The target is a bacterial iron-only hydrogenase system regulator.

Target sequence: MHAKRHLICGIHITDRLQHAVKVQELLTQYGKFIKTRLGLHEVGEGNDSPNGLLLLEFLDDEAAFTKFTGDIAKVEGIEVQKMIFEHP

Starting minibinder sequence: GVVEVGGVVVETLDAPEELAEEANKLFLKLILKPDPEFVYVVVIIRYDPEEKRVTMVIRQVRRQ

In silico complex, binder last:
Amino acid sequence: MHAKRHLICGIHITDRLQHAVKVQELLTQYGKFIKTRLGLHEVGEGNDSPNGLLLLEFLDDEAAFTKFTGDIAKVEGIEVQKMIFEHP
Amino acid sequence: GVVEVGGVVVETLDAPEELAEEANKLFLKLILKPDPEFVYVVVIIRYDPEEKRVTMVIRQVRRQ
């Protein structure tokens, strides 16, 4: 019906994150819309990195994608970037 | 199942969707509080709504 879209967002979790449960709640709330979750954490010498990276691939539901990225961007300590590809 | 070769530990989990919440909790825990024994952590969760299953792959590289 519609052109295929690839709805992807990157989430940078910084060391300023104080409410990790909110991140978990949002991931749970939108879980049925998320096709793939990829998480990375590199622990360097001298201690762990305070930062994590998440890549989320959403099912083709633009409303859910837009609402989720807006909601999680409001969490202090979270940075969000979006990638939207439209491929027929 | 858990497999280790050359300091790389890979764990693969496959479960019904009713366990997706537990997988999500483990996913975030591993990313936010990684075990210092490892220098790299990659976690992938895929959800298959048609089969009603979730798969999880945890790849961790040990500190040498």

All structures and binding outcomes described here are computed, not measured.

## Trial 1: Position 28

The binder receives lysine in place of Leu28, a helix residue lying against the target's Val23 and Gln24. The variant is predicted to bind worse, so the starting sequence remains the working design. No reliable complex emerges, possibly because a charged side chain is a poor partner for nonpolar Val23.

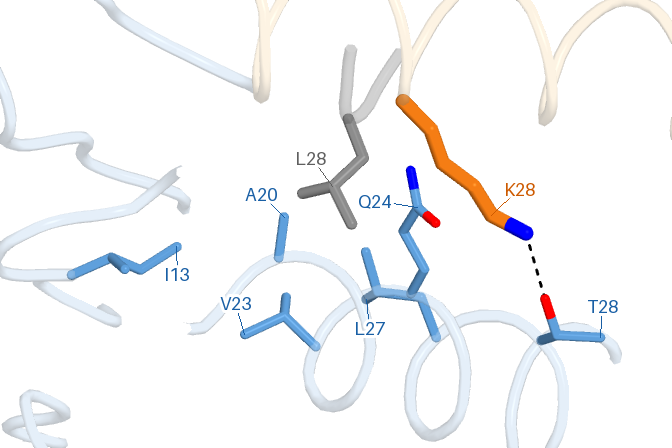
Lysine (orange) in place of Leu28 (gray), with target residues including Val23 and Gln24 in blue. These views use one predicted model apiece and draw its polar contacts as dashes; the text counts only contacts that most of the models share.

## Trial 2: Position 42

Isoleucine goes in place of Val42, which contacts target Leu40 from the binder's third strand. The prediction is essentially unchanged, and valine stays. Isoleucine reaches target Leu38 as well as Leu40, but the extra nonpolar contact appears to add little.

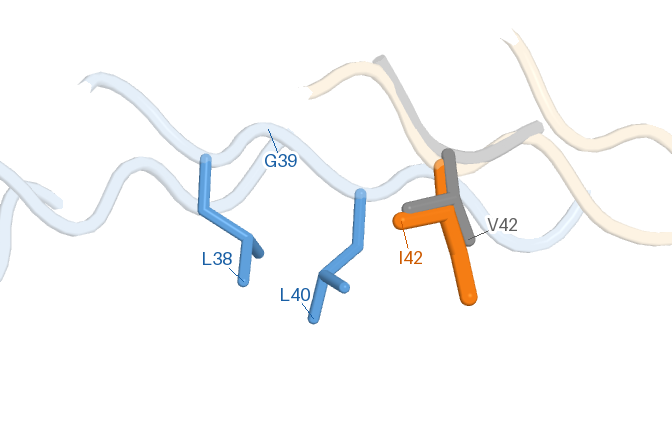
Isoleucine in place of Val42, beside target Leu38, Gly39 and Leu40.

## Trial 3: Position 27

This trial puts asparagine in place of Phe27, whose ring extends from the binder's helix onto target Arg37, Leu38, Gly39 and Leu54. The calculation strongly disfavors the mutation, which is dropped. The binder can no longer be placed with confidence, suggesting that a small polar amide cannot replace the ring's broad hydrophobic surface.

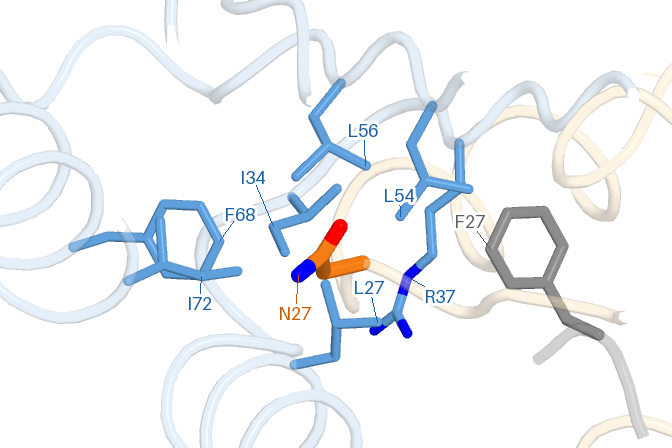
Asparagine in place of Phe27, overlaid on the earlier pose near target Leu27, Arg37 and Leu54.

## Trial 4: Positions 43 and 63

The binder takes phenylalanine in place of Val43, whose backbone pairs with target Gly39, and valine in place of Arg63, a loop residue with no steady contact. The pair comes out far behind in the prediction and is discarded. The binding mode is uncertain. A bulky ring may disturb the strand pairing, though neither mutation is tested alone.

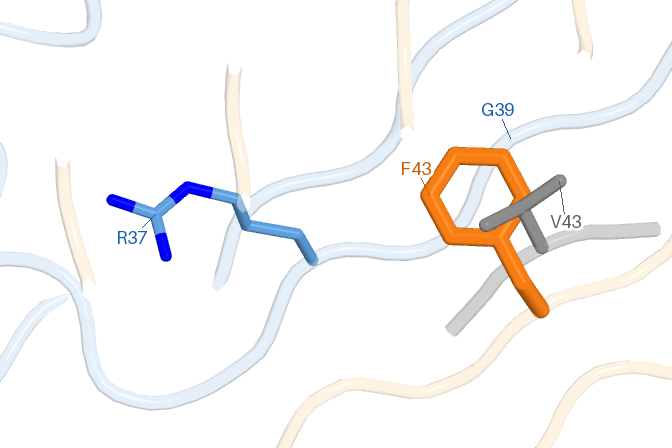
Phenylalanine in place of Val43, near target Arg37 and Gly39.

## Trial 5: Positions 32 and 41

Lysine in place of Leu32 accompanies leucine in place of Val41. On the binder's helix, Leu32 touches target Ile13 and Leu17; on its strand, Val41 rests against target His41 and pairs with its backbone. The variant is expected to be a weaker binder and is set aside. With no dependable structure, placing charge on a hydrophobic patch is only a plausible cause.

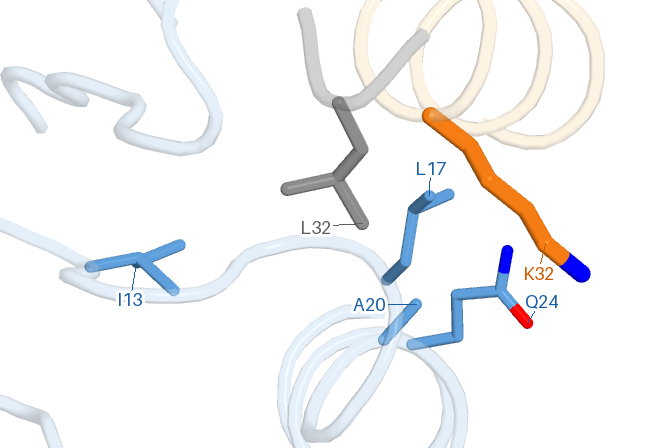
Lysine in place of Leu32, near target Ile13 and Leu17.

## Trial 6: Positions 31 and 32

The binder's helix takes aspartate in place of Ile31 and asparagine in place of Leu32. Ile31 contacts target Gly39, Leu40 and Leu54 and makes a backbone hydrogen bond to His41, while Leu32 covers target Ile13 and Leu17. The combination is computed to be highly unfavorable and is not kept. No clear binding mode remains, probably because polar groups lose hydration on this largely nonpolar surface without compensation.

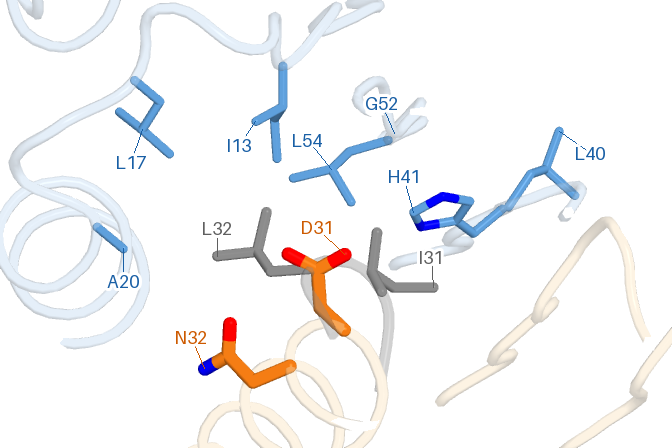
Aspartate in place of Ile31 and asparagine in place of Leu32, overlaid on the earlier pose near target Ile13, Leu17 and Leu40.

## Trial 7: Position 20

Leucine goes in place of Ala20, a binder helix residue with no consistent target contact. This variant is predicted to bind far better and becomes the working design. Leu20 reaches target Gly31 and Lys32, likely filling space that alanine leaves empty. Elsewhere, binder Glu17 gains a salt bridge to target Lys32, and binder Pro49 meets target Leu59. The binder's Arg46 no longer sits near the like-charged target Lys35, while its Ile31 loses contact with target Leu54.

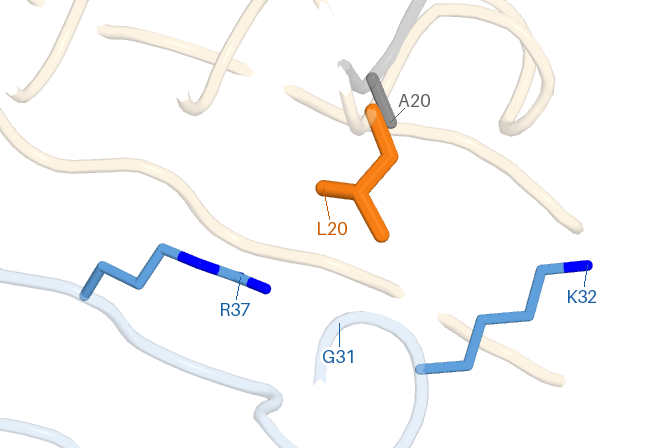
Leucine in place of Ala20, with target Gly31, Lys32 and Arg37.

## Trial 8: Positions 24 and 46

The mutations are aspartate in place of Asn24, which hydrogen-bonds from the helix to target Arg37, and threonine in place of Arg46, a strand residue that hydrogen-bonds to target Thr36 and forms a salt bridge with Glu57. The calculation favors the pair, and both carry forward. Asp24 forms a salt bridge with target Arg37 and touches target Leu27, whereas Thr46 only grazes target Lys35. The new charge pair may explain the gain, but its effect is not isolated.

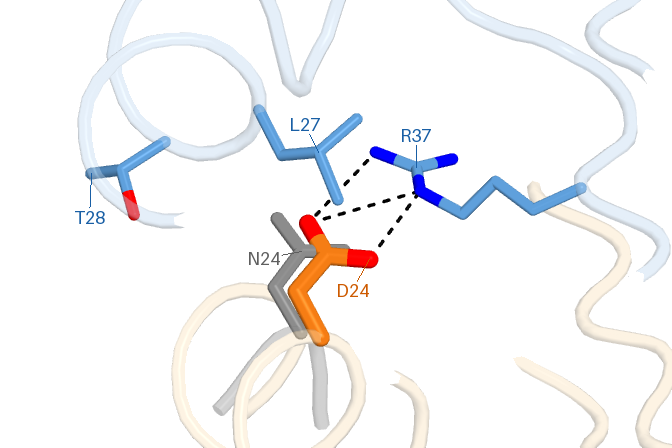
Aspartate in place of Asn24, with target Leu27, Thr28 and Arg37.

## Trial 9: Positions 17 and 42

The binder carries isoleucine in place of Glu17, the loop residue paired with target Lys32, and lysine in place of Val42, which touches target Leu40. It is expected to be a much weaker binder, and neither mutation stays. No trustworthy complex is obtained. Losing the salt bridge and setting a charge against leucine could both contribute.

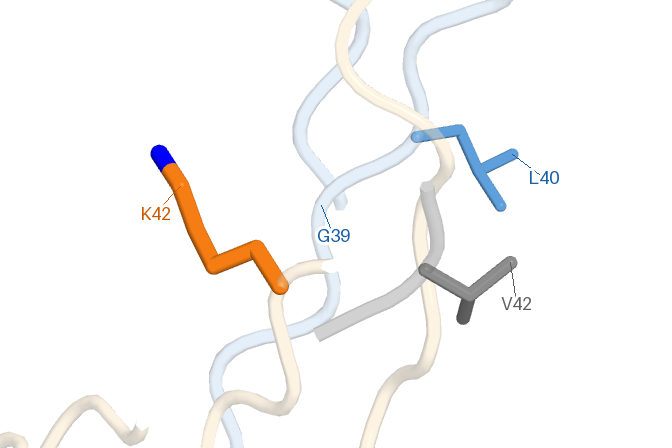
Lysine in place of Val42, overlaid on the earlier pose beside target Gly39 and Leu40.

## Trial 10: Positions 28 and 46

Asparagine goes in place of Leu28, now against target Val23, Gln24 and Leu27, and tyrosine in place of Thr46, which skims target Lys35. The variant comes out behind in the prediction and is dropped. Tyr46 leans on Lys35, but Asn28 retains only Gln24, and other shifts include loss of the salt bridge to target Lys32. As with the earlier lysine, this suggests that position 28 needs a hydrophobic side chain.

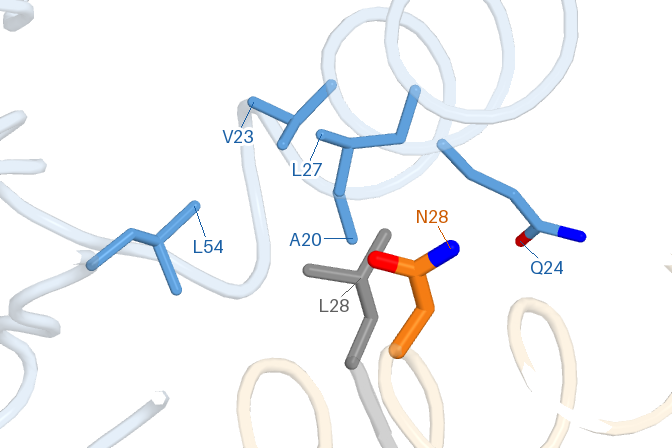
Asparagine in place of Leu28, near target Val23, Gln24 and Leu27.

## Trial 11: Positions 27 and 43

This trial combines leucine in place of Phe27, which spans target Leu27, Arg37, Leu38, Gly39 and Leu54, with histidine in place of Val43, the backbone partner of target Gly39. The pair is computed to be unfavorable, so the working design stands. Histidine preserves the backbone bond, but the new leucine reaches only Arg37 and Leu54, and binder Ile31 loses target Leu40. Reduced hydrophobic coverage is a likely cause, though histidine may share responsibility.

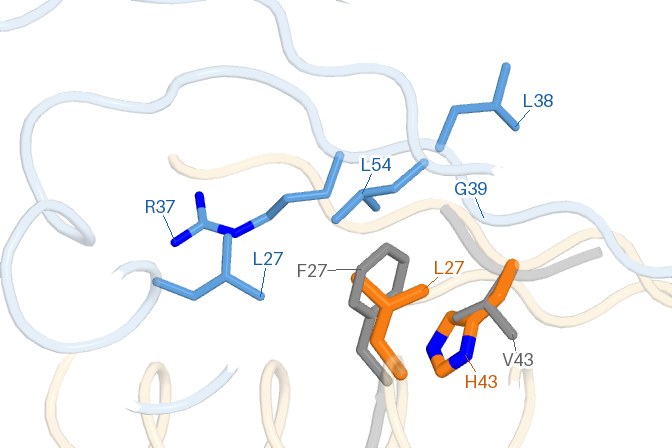
Leucine in place of Phe27 and histidine in place of Val43, near target Arg37, Gly39 and Leu54.

## Trial 12: Position 63

Glutamate goes in place of Arg63, a binder loop residue that brushes target Val43 and Gly44. The calculation shows no clear difference, and arginine is retained. Glutamate makes no lasting contact, so charge here appears to matter little.

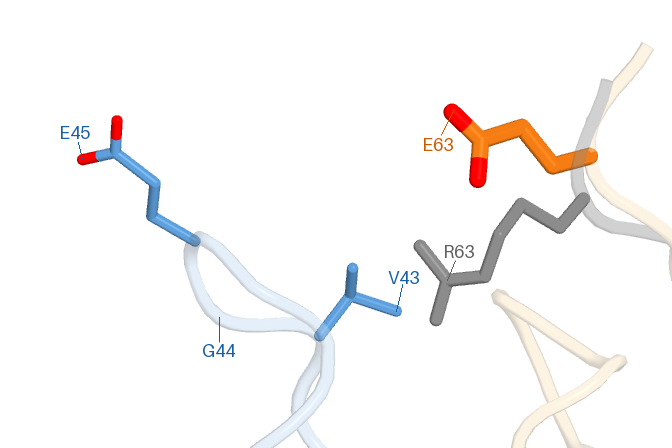
Glutamate in place of Arg63, with target Val43, Gly44 and Glu45.

## Trial 13: Positions 33 and 40

The binder receives tyrosine in place of Lys33, a loop residue touching target Leu17, and arginine in place of Tyr40, a strand residue against target Glu42. The variant comes out ahead in the prediction and becomes the working design. Tyr33 rests on target Pro50, and Arg40 forms a salt bridge with Glu42. Aromatic rings suit proline and opposite charges attract, so either mutation could supply the gain.

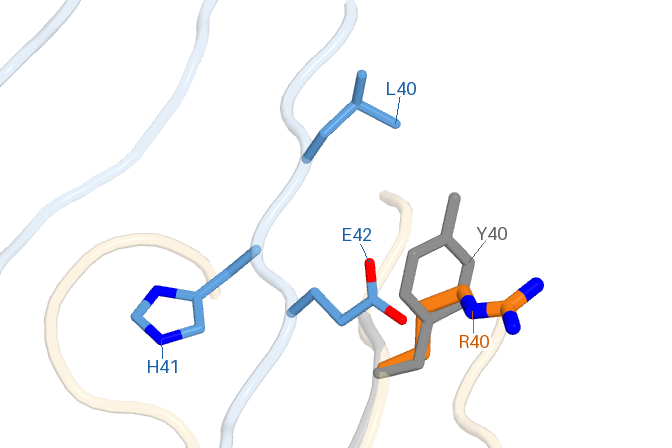
Arginine in place of Tyr40, with target Leu40, His41 and Glu42.

## Trial 14: Position 40

Histidine is tested in place of Arg40, the binder's salt-bridge partner for target Glu42. Predicted binding is about level, and arginine stays. Histidine touches Glu42 without a salt bridge, which suggests that the bridge is dispensable.

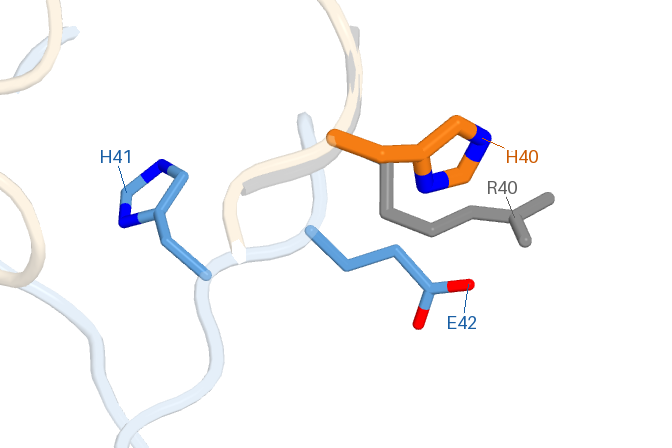
Histidine in place of Arg40, beside target His41 and Glu42.

## Trial 15: Positions 27 and 41

The mutations are tyrosine in place of Phe27, the ring bridging target Leu27, Leu54 and residues 37 to 39, and glutamine in place of Val41, the backbone partner of target His41. The variant is predicted to bind much worse and is discarded. Tyr27 keeps the ring's contacts and adds a hydrogen bond to the backbone of target Leu38, while Gln41 touches His41 but loses the backbone pairing. Binder Asp24 and Tyr33 also part from target Leu27 and Pro50, respectively. Disrupted pairing or the cost of burying a hydroxyl may outweigh the added bond.

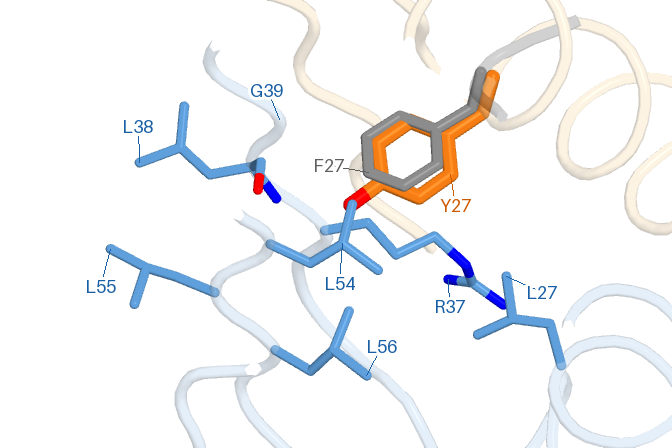
Tyrosine in place of Phe27, near target Leu27, Leu38 and Leu54.

## Trial 16: Positions 24 and 44

Tyrosine goes in place of Asp24, which touches target Leu27 and pairs with Arg37, and tryptophan in place of Ile44, a strand residue against target Leu38. The calculation heavily disfavors the combination, and it is not adopted. The contacts cannot be assigned reliably, but a lost salt bridge and crowding by large rings are both plausible causes.

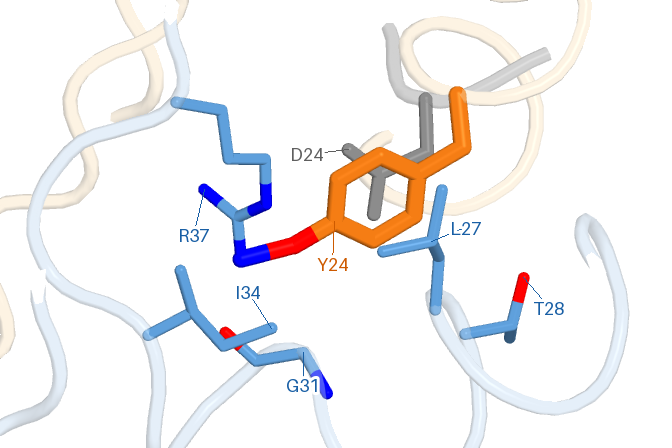
Tyrosine in place of Asp24, near target Leu27, Thr28 and Arg37.

## Trial 17: Positions 43 and 63

The binder takes glutamate in place of Val43, paired with the backbone of target Gly39, and isoleucine in place of Arg63, which grazes the target's own Val43. The variant falls far behind in the prediction and is dropped. No well-defined complex results. Since position 63 tolerates charge reversal, a carboxylate at the strand junction is the likelier cause, although it is not tested alone.

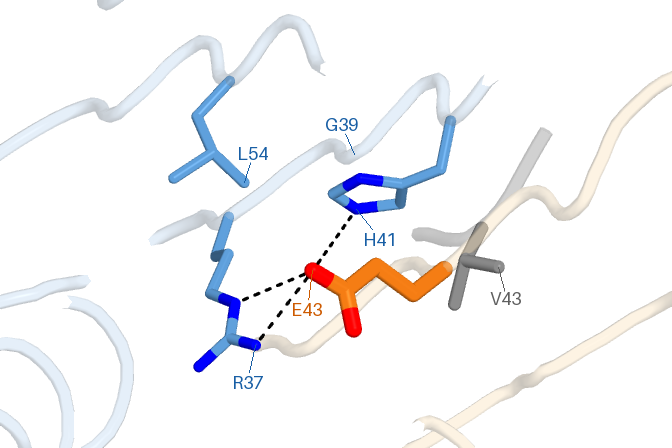
Glutamate in place of binder Val43, near target Arg37, Gly39 and His41.

## The final design and the target's preferences

The best design overall comes from trial 13 and is predicted to bind far better than the start. It carries Leu20, Asp24, Tyr33, Arg40 and Thr46.

Final sequence: GVVEVGGVVVETLDAPEELLEEADKLFLKLILYPDPEFVRVVVIITYDPEEKRVTMVIRQVRRQ

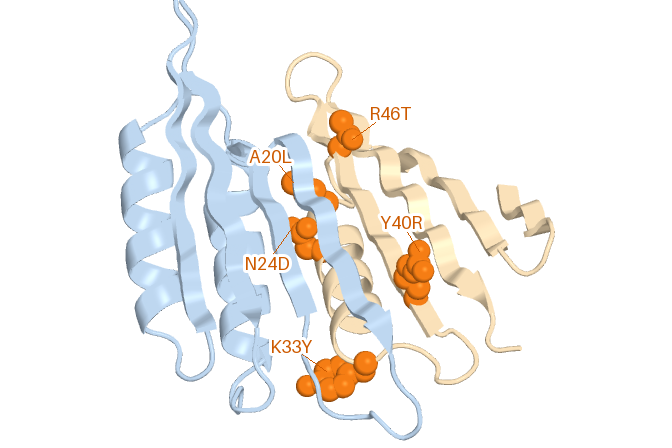
The final complex, with the target pale blue, the binder pale orange and side chains that differ from the start as orange spheres.

The predictions favor a binder that pairs a strand with the target and lays a hydrophobic helix face alongside it. Binder residues 39, 41, 43, 45 and 47 form backbone hydrogen bonds with target Val43, His41, Gly39, Arg37 and Lys35, respectively. Valine is the safest choice at binder positions 41 and 43, where every replacement falls behind, although always with a second mutation. Position 42 accepts valine or isoleucine, and Ile44 covers target Leu38.

On the binder's helix, the calculations favor leucine at 20, phenylalanine at 27 and aliphatic side chains at 28, 31 and 32. Around this core, acidic residues at 17 and 24 complement target Lys32 and Arg37, and Tyr33 meets target Pro50, though their separate contributions are unresolved. Binder positions 40 and 63 allow some variation. The predictions argue against polar or charged groups on the hydrophobic contacts, and against bulky or charged replacements at binder positions 42 to 44.